Shaping a nanobody against a DUF1330 domain-containing protein

The target was a DUF1330 domain-containing protein from Pseudomonadota: MTQPAASSHAVIVMYDAPAELDAWMHGDHYREVLATPGVTGVRRYEVLDGPQACRKYLAVIETDDLDATLAWRDSEAGARSQQDANQRGVANRLGLTCRRIY

The starting binder was this nanobody, numbered sequentially along its chain: QVQLAESGGGLVQAGGSLRLSCAASGRTDGLVRMGWFRQAPGKERDFVAGISLLDGYTYYADSVKGRFTITRDNYKNTLYLQMDSLKPEDTAVYYCKGDLLIPGEYRVKKVWGQGTLVTVSS

A model of the two together, with the target as the first chain:
Amino acid sequence: MTQPAASSHAVIVMYDAPAELDAWMHGDHYREVLATPGVTGVRRYEVLDGPQACRKYLAVIETDDLDATLAWRDSEAGARSQQDANQRGVANRLGLTCRRIY
Amino acid sequence: QVQLAESGGGLVQAGGSLRLSCAASGRTDGLVRMGWFRQAPGKERDFVAGISLLDGYTYYADSVKGRFTITRDNYKNTLYLQMDSLKPEDTAVYYCKGDLLIPGEYRVKKVWGQGTLVTVSS
């Protein structure tokens, strides 16, 4: 079994969402995320513990072209995608852009 | 399984134009992204242009912006690269790439075409 090449960067998004969104999130939404420029993978976590302002969920979006991924996020297409998620109940986003160092 | 077949490469004078085609066949329902890459001799494969298949978003390397245009004919499952104002530094083997989502996977799988040579003479 061939191990996938490690991605150079990640966009980490913490957020709140009702559990009713799981099917959409893991289906259509993550298909859209995986279609985003540069994106190589996505993993979603439920946050079990953290500071008082901690969000309920965390997603790690891996990318080999961070600039292209961020350009899409900041485009009209990215804005429409975010608005759709917001209207469905995704809220309180906190985003981080990261470079892999190990 | 998805197969990609490029065509349209050739020899062209600087300032000229070429149109590359990439026909996708097989189980193409999992394709979420397509693009063009190029490789000059002794160099790594560099990104040229891409398109997200769900929303049609296009994006380009800085070196080709304003000169190259990526489009897709969804009906024919064919990707195009219109290359205008060609320069000698555009000389390379051009590869079509598809990013395939396998159901249940958290990562995309890359599929490559065989490549088509573009030579731009001075």

Every structure and binding effect described here was predicted by computer, and none was measured in a laboratory.

We began with L31F/Y59F/V108I in the binder. L31 in CDR1 grazed the target's R31, and Y59 in CDR2 rested on its P37. V108 in CDR3 lay against the target's L34 and T40, with a backbone hydrogen bond to T40. In this model, the mutations appeared to leave the binder far worse at binding. No reliable complex emerged, so we could not tell which was responsible, and the starting design remained the baseline.

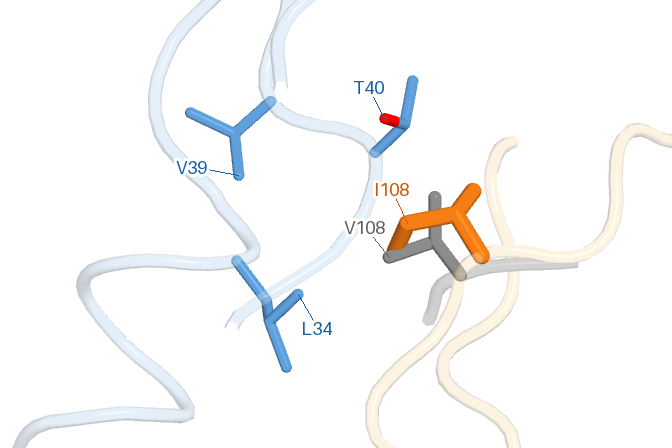
V108I is shown near the target's L34, V39 and T40, with the old side chain gray, the new one orange and target residues blue. In every panel, a dashed line is a polar contact in that particular model; a bond that most other predictions lack is treated as absent in the text.

Next came L101Y/Y106V/R107M, all in CDR3. L101 touched the target's L34, Y106 shared a backbone hydrogen bond with its V42, and R107 lay against its G41 while forming a salt bridge with its E62. The predicted complex was tighter than the baseline's, and this variant became the new baseline. Y101 reached the target's R31 as well as L34, V106 kept the backbone bond and added contact with R43, and M107 only brushed T40 and G41. The added packing may have outweighed the lost salt bridge.

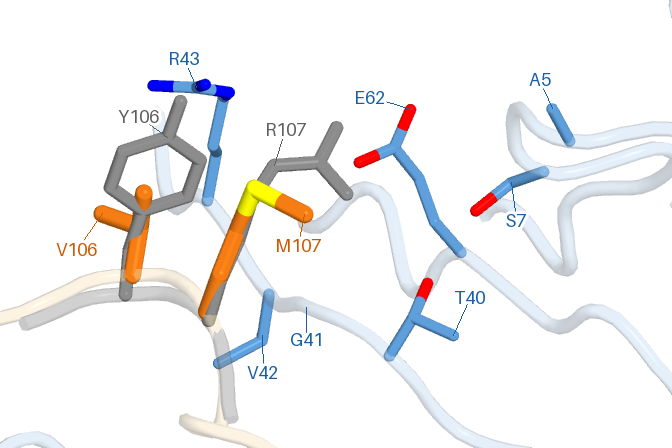
Y106V and R107M are shown with the target's T40, G41, V42, R43 and E62.

Then we had L31N/Y101D/V108I. The binder's L31 still skimmed the target's R31, Y101 lay on R31 and L34, and V108 held L34 and T40. Compared with the baseline, this produced much looser predicted binding, with no dependable placement. Losing the ring at 101 was a plausible cause, but the first variant had also altered L31 and carried V108I.

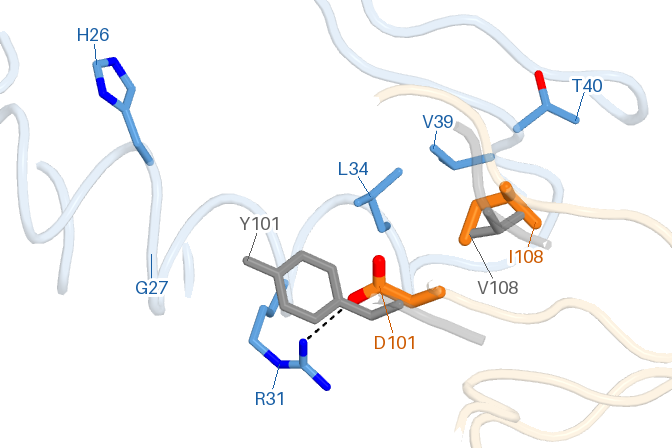
V108I and Y101D are shown near the target's R31, L34, V39 and T40.

Y101W/V106P changed the ring lying on the target's R31 and L34, and the valine that bonded to its V42 and touched its R43. The computed outcome was a gain, and both mutations were carried forward. W101 now lay against the target's G27 and R31, and P106 kept the valine's contacts, although the binder's V32 lost touch with R31. Glycine leaves room on a helix for a broad ring, and proline can stiffen a loop while still accepting a hydrogen bond at its carbonyl. Either could have helped.

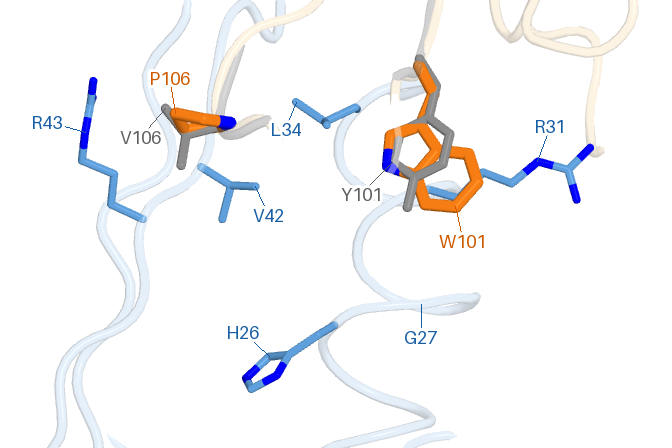
V106P and Y101W are shown with the target's G27, R31, L34, V42 and R43.

Y57Q/W101D replaced two aromatic residues: Y57 in CDR2, which sat against the target's P37 and W72, and W101, which covered its G27 and R31. With these mutations, contact with the target was expected to weaken sharply. The model could not settle on a complex. Smaller polar side chains probably could not replace the rings, even with an aspartate near the target's arginine.

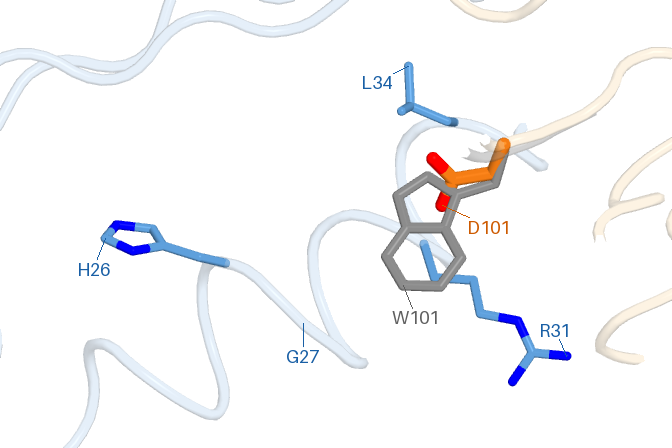
W101D is laid onto the baseline's pose beside the target's H26, G27, R31 and L34.

W101R changed only the tryptophan over the target's G27 and R31. In the model, it appeared to leave the binder much poorer at binding, again without a credible arrangement. This time the loss belonged to position 101. Arginine would give up the broad ring and bring positive charge toward the target's R31, and both may have mattered.

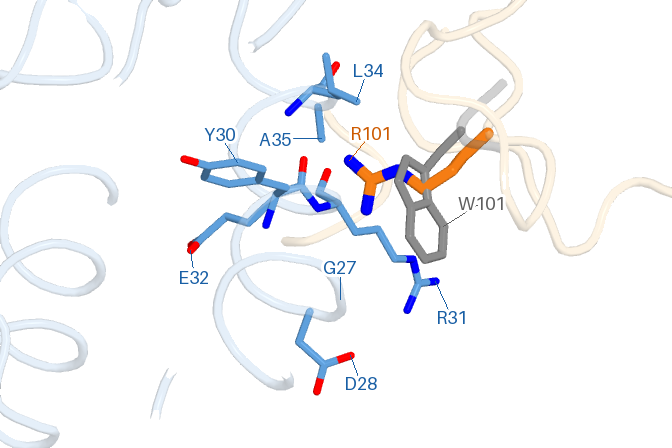
W101R is laid onto the baseline's pose beside the target's G27, Y30, R31 and L34.

Y57F removed the hydroxyl from the ring touching the target's P37 and W72. The complex was predicted to hold about as tightly as the baseline's, so we kept tyrosine. F57 retained both contacts and touched the target's S75, while the binder's M107 slipped off T40. The hydroxyl seemed dispensable.

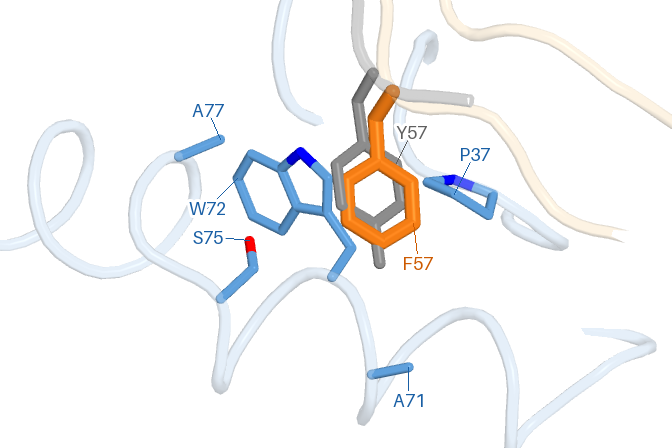
Y57F is shown with the target's P37, W72 and S75.

Y57R put a long, charged side chain in place of that same ring against the target's P37 and W72. Relative to the baseline, it produced far looser computed binding. There was no trustworthy complex to inspect, but proline and tryptophan both pair well with aromatic rings, and a flexible arginine was presumably a poor substitute.

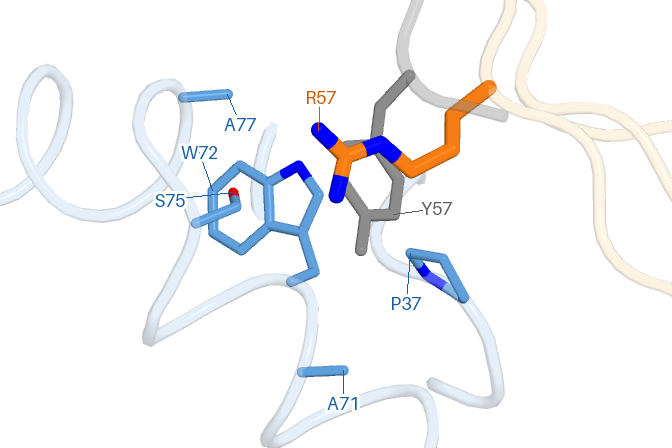
Y57R is shown near the target's P37, A71, W72, S75 and A77.

P106L replaced the proline that bonded to the backbone of the target's V42 and touched its R43. The predicted outcome was a large loss. Yet L106 kept both interactions, and the binder's W101 even gained contact with the target's L34. The contacts did not explain this result, although proline may have been holding CDR3 in a useful shape.

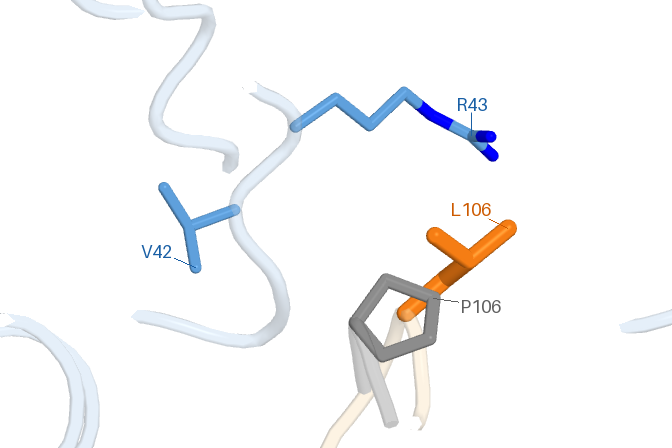
P106L is shown with the target's V42 and R43.

R33L/Y59S/P106M involved all three binding loops. R33 in CDR1 hydrogen-bonded to the backbone of the target's L34, T36 and V39, while Y59 rested on P37 and P106 met V42 and R43. Contact with the target was expected to weaken greatly, and no convincing complex formed. Leucine could not make the arginine's side-chain bonds, but removing P106 had already been costly by itself.

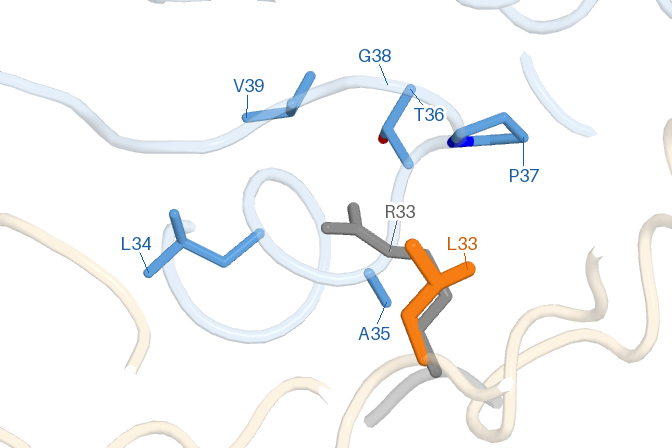
R33L is shown near the target's stretch from L34 to V39.

In Y59D/E105W, the binder's tyrosine had rested on the target's P37, and its CDR3 glutamate had only grazed L34. In this model, the pair appeared to leave binding about where it was, and the baseline stood. D59 still touched the target's P37, W105 reached its M1, and W101 gained its L34. Meanwhile the binder's R33 traded its backbone hydrogen bonds for contact with P37, and its D55 came near the target's like-charged E32. Gains and losses may have cancelled.

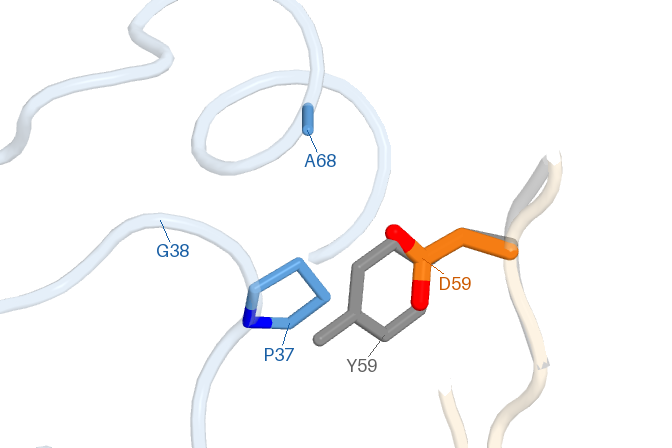
Y59D is shown with the target's P37, G38 and A68.

S52N lengthened a CDR2 serine that hydrogen-bonded to the backbone of the target's A35. The modelled complex was much tighter than the baseline's, and this became our new baseline. N52 kept the bond and also pressed against A35. The amide probably filled the space at the end of this target helix better while still satisfying its backbone.

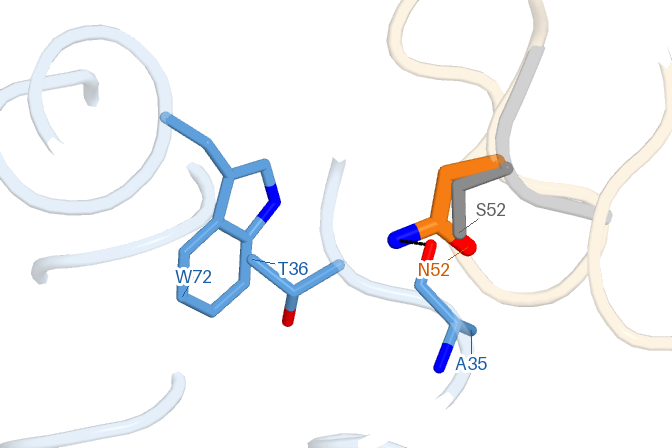
S52N is shown with the target's A35, T36 and W72.

N52V exchanged that asparagine, with its bond and packing at the target's A35, for a branched hydrophobic residue. Against the baseline, it produced looser predicted binding. V52 touched the target's A35 and P37 but made no hydrogen bond, and the binder's L54 lost contact with A35. Packing alone was apparently not enough here.

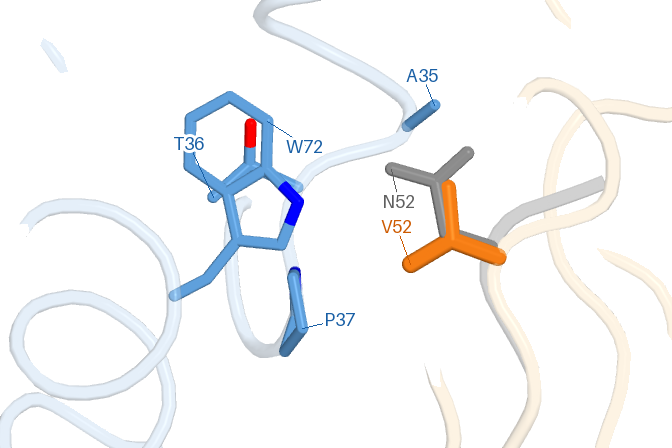
N52V is shown with the target's A35, T36, P37 and W72.

Next was Y57L/Y59N/E105H. In the current baseline, Y57 lay against the target's P37, W72 and S75, Y59 touched P37, and E105 skimmed L34. The computed outcome was a heavy loss. N59 and H105 kept their predecessors' contacts, but L57 left P37 and only brushed W72, S75 and A77. That made the missing ring at 57 the likeliest cause, though it was not isolated.

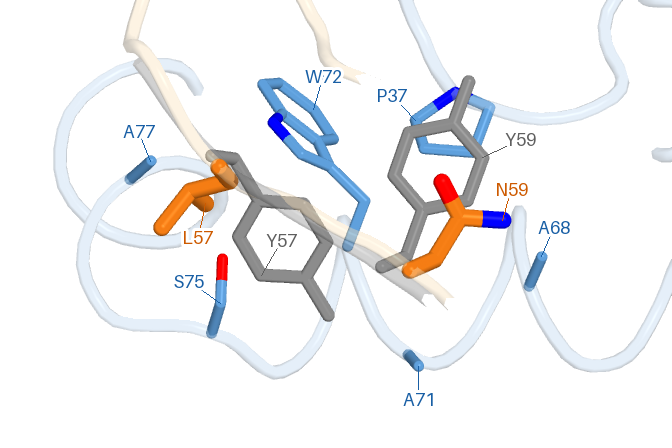
Y57L and Y59N are shown with the target's P37, W72, S75 and A77.

W101L/P106Y restored the starting residues in place of the tryptophan on the target's G27 and R31 and the proline at its V42 and R43. With both applied, contact with the target was expected to weaken. L101 touched R31 and L34 but missed G27, and Y106 kept the backbone bond but lost R43. This supported tryptophan and proline as a pair, without separating their contributions.

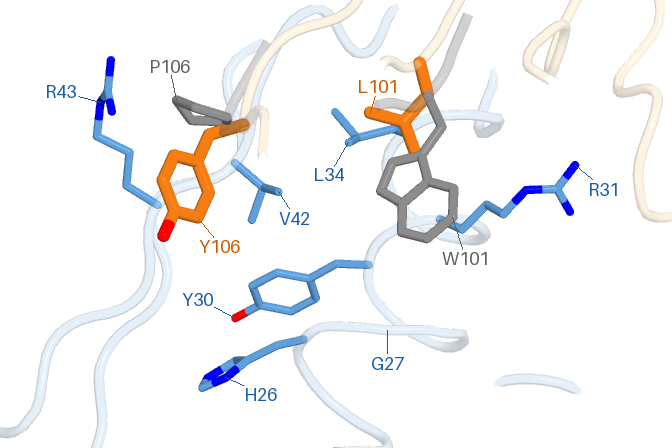
P106Y and W101L are shown with the target's G27, R31, L34, V42 and R43.

Y57L/D99W/P106E changed the ring on the target's P37, W72 and S75, a CDR3 aspartate with no lasting target contact, and the proline at V42 and R43. In the model, the binder appeared far worse at binding. E106 kept the proline's contacts and added a salt bridge to the target's R43, and CDR1 gained some contacts. However, L57 merely grazed W72 and A77, W99 found no steady partner, and W101 lost G27. The salt bridge evidently could not make up for the other changes.

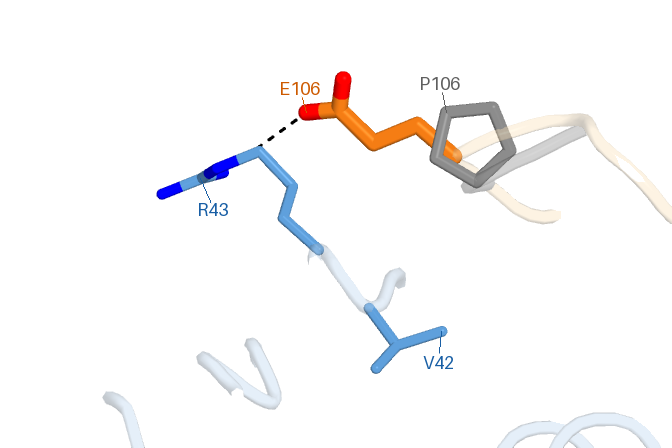
P106E is shown with the target's V42 and R43.

R33M/W101D/P106W replaced the arginine that bonded to the backbone of the target's L34, T36 and V39 and touched its A35. It also removed the tryptophan on G27 and R31 and the proline at V42 and R43. The complex was predicted to be far weaker than the baseline's, with no reliable geometry. Other replacements at 101 and 106 had each been damaging alone, so this told us little about R33.

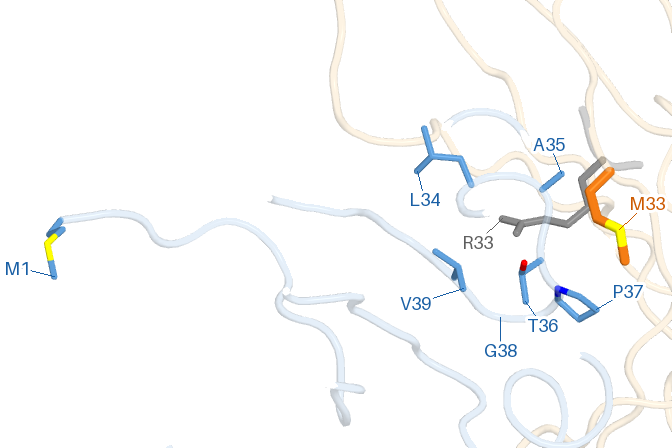
R33M is shown near the target's M1 and its stretch from L34 to V39.

D55L replaced a CDR2 aspartate that hydrogen-bonded to the target's W72. Compared with the baseline, it produced much looser modelled binding. L55 made only glancing contact with the target's E32, W72 and A77. Leucine cannot accept a hydrogen bond from tryptophan, and that bond probably mattered more than any relief from removing negative charge near E32.

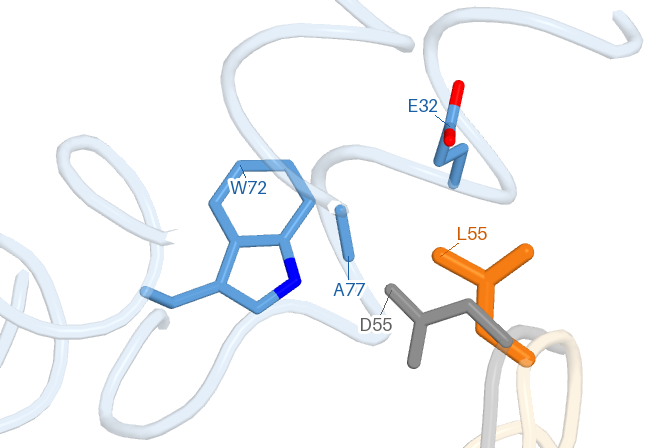
D55L is shown with the target's E32, W72 and A77.

Y57I put a branched aliphatic side chain where the ring met the target's P37, W72 and S75. The predicted outcome against the baseline was a loss. I57 gave up those contacts and just brushed the target's A77. Since phenylalanine had been tolerated, the site seemed to need an aromatic ring's shape and reach, beyond simple hydrophobicity.

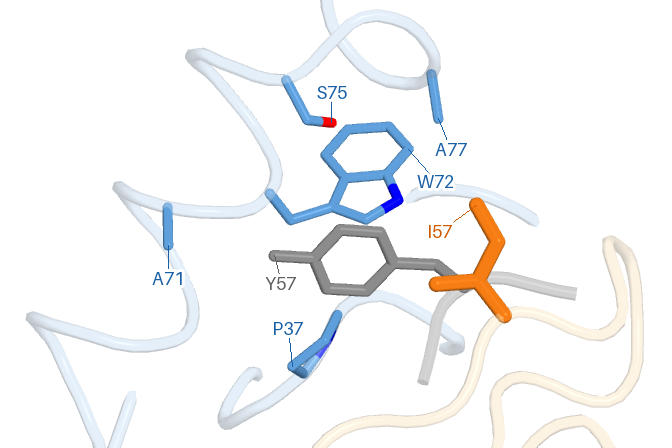
Y57I is shown with the target's P37, W72, S75 and A77.

The best design overall therefore carried S52N/L101W/Y106P/R107M relative to the start. It was predicted to bind far better than the starting nanobody, with a confidently modelled interface.

Its sequence was: QVQLAESGGGLVQAGGSLRLSCAASGRTDGLVRMGWFRQAPGKERDFVAGINLLDGYTYYADSVKGRFTITRDNYKNTLYLQMDSLKPEDTAVYYCKGDLWIPGEPMVKKVWGQGTLVTVSS

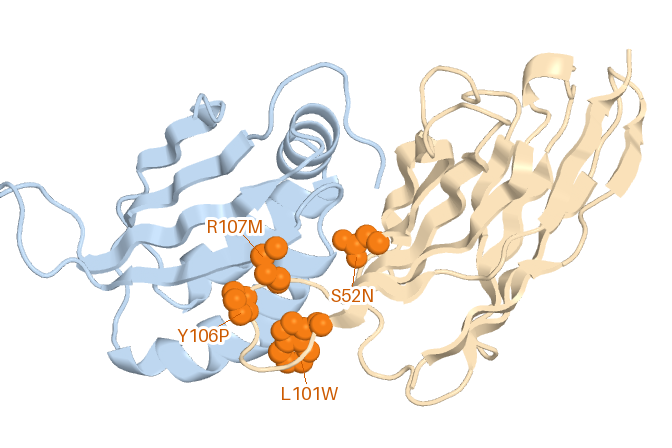
The whole final complex is shown with the target pale blue, the binder pale orange and the side chains that differ from the start as orange spheres.

So what did this target want from a binder? Along its helix from G27 to A35, the predictions favored a broad aromatic ring at binder position 101, with tryptophan in the best design. At 52 they favored asparagine, which both packed against A35 and bonded to its backbone. Around the target's W72 and P37, they favored a hydrogen-bond acceptor at 55, here aspartate, and tyrosine or phenylalanine at 57. Along the target's strand from T40 to R43, they favored proline at 106, which joined the binder's V108 in backbone pairing.

The binder's R33 bonded to the target's backbone, and its V32 and L54 rested on the helix, but none of these, nor V108, was tested alone. Positions 59 and 105 tolerated one joint change, and the salt bridge from 107 appeared expendable.

The predictions argued against charged residues at 101, arginine or aliphatic residues at 57, valine at 52, and leucine at 55 or 106. Overall, they favored well-placed rings, specific hydrogen bonds and a proline in CDR3 over added charge or hydrophobic bulk for its own sake.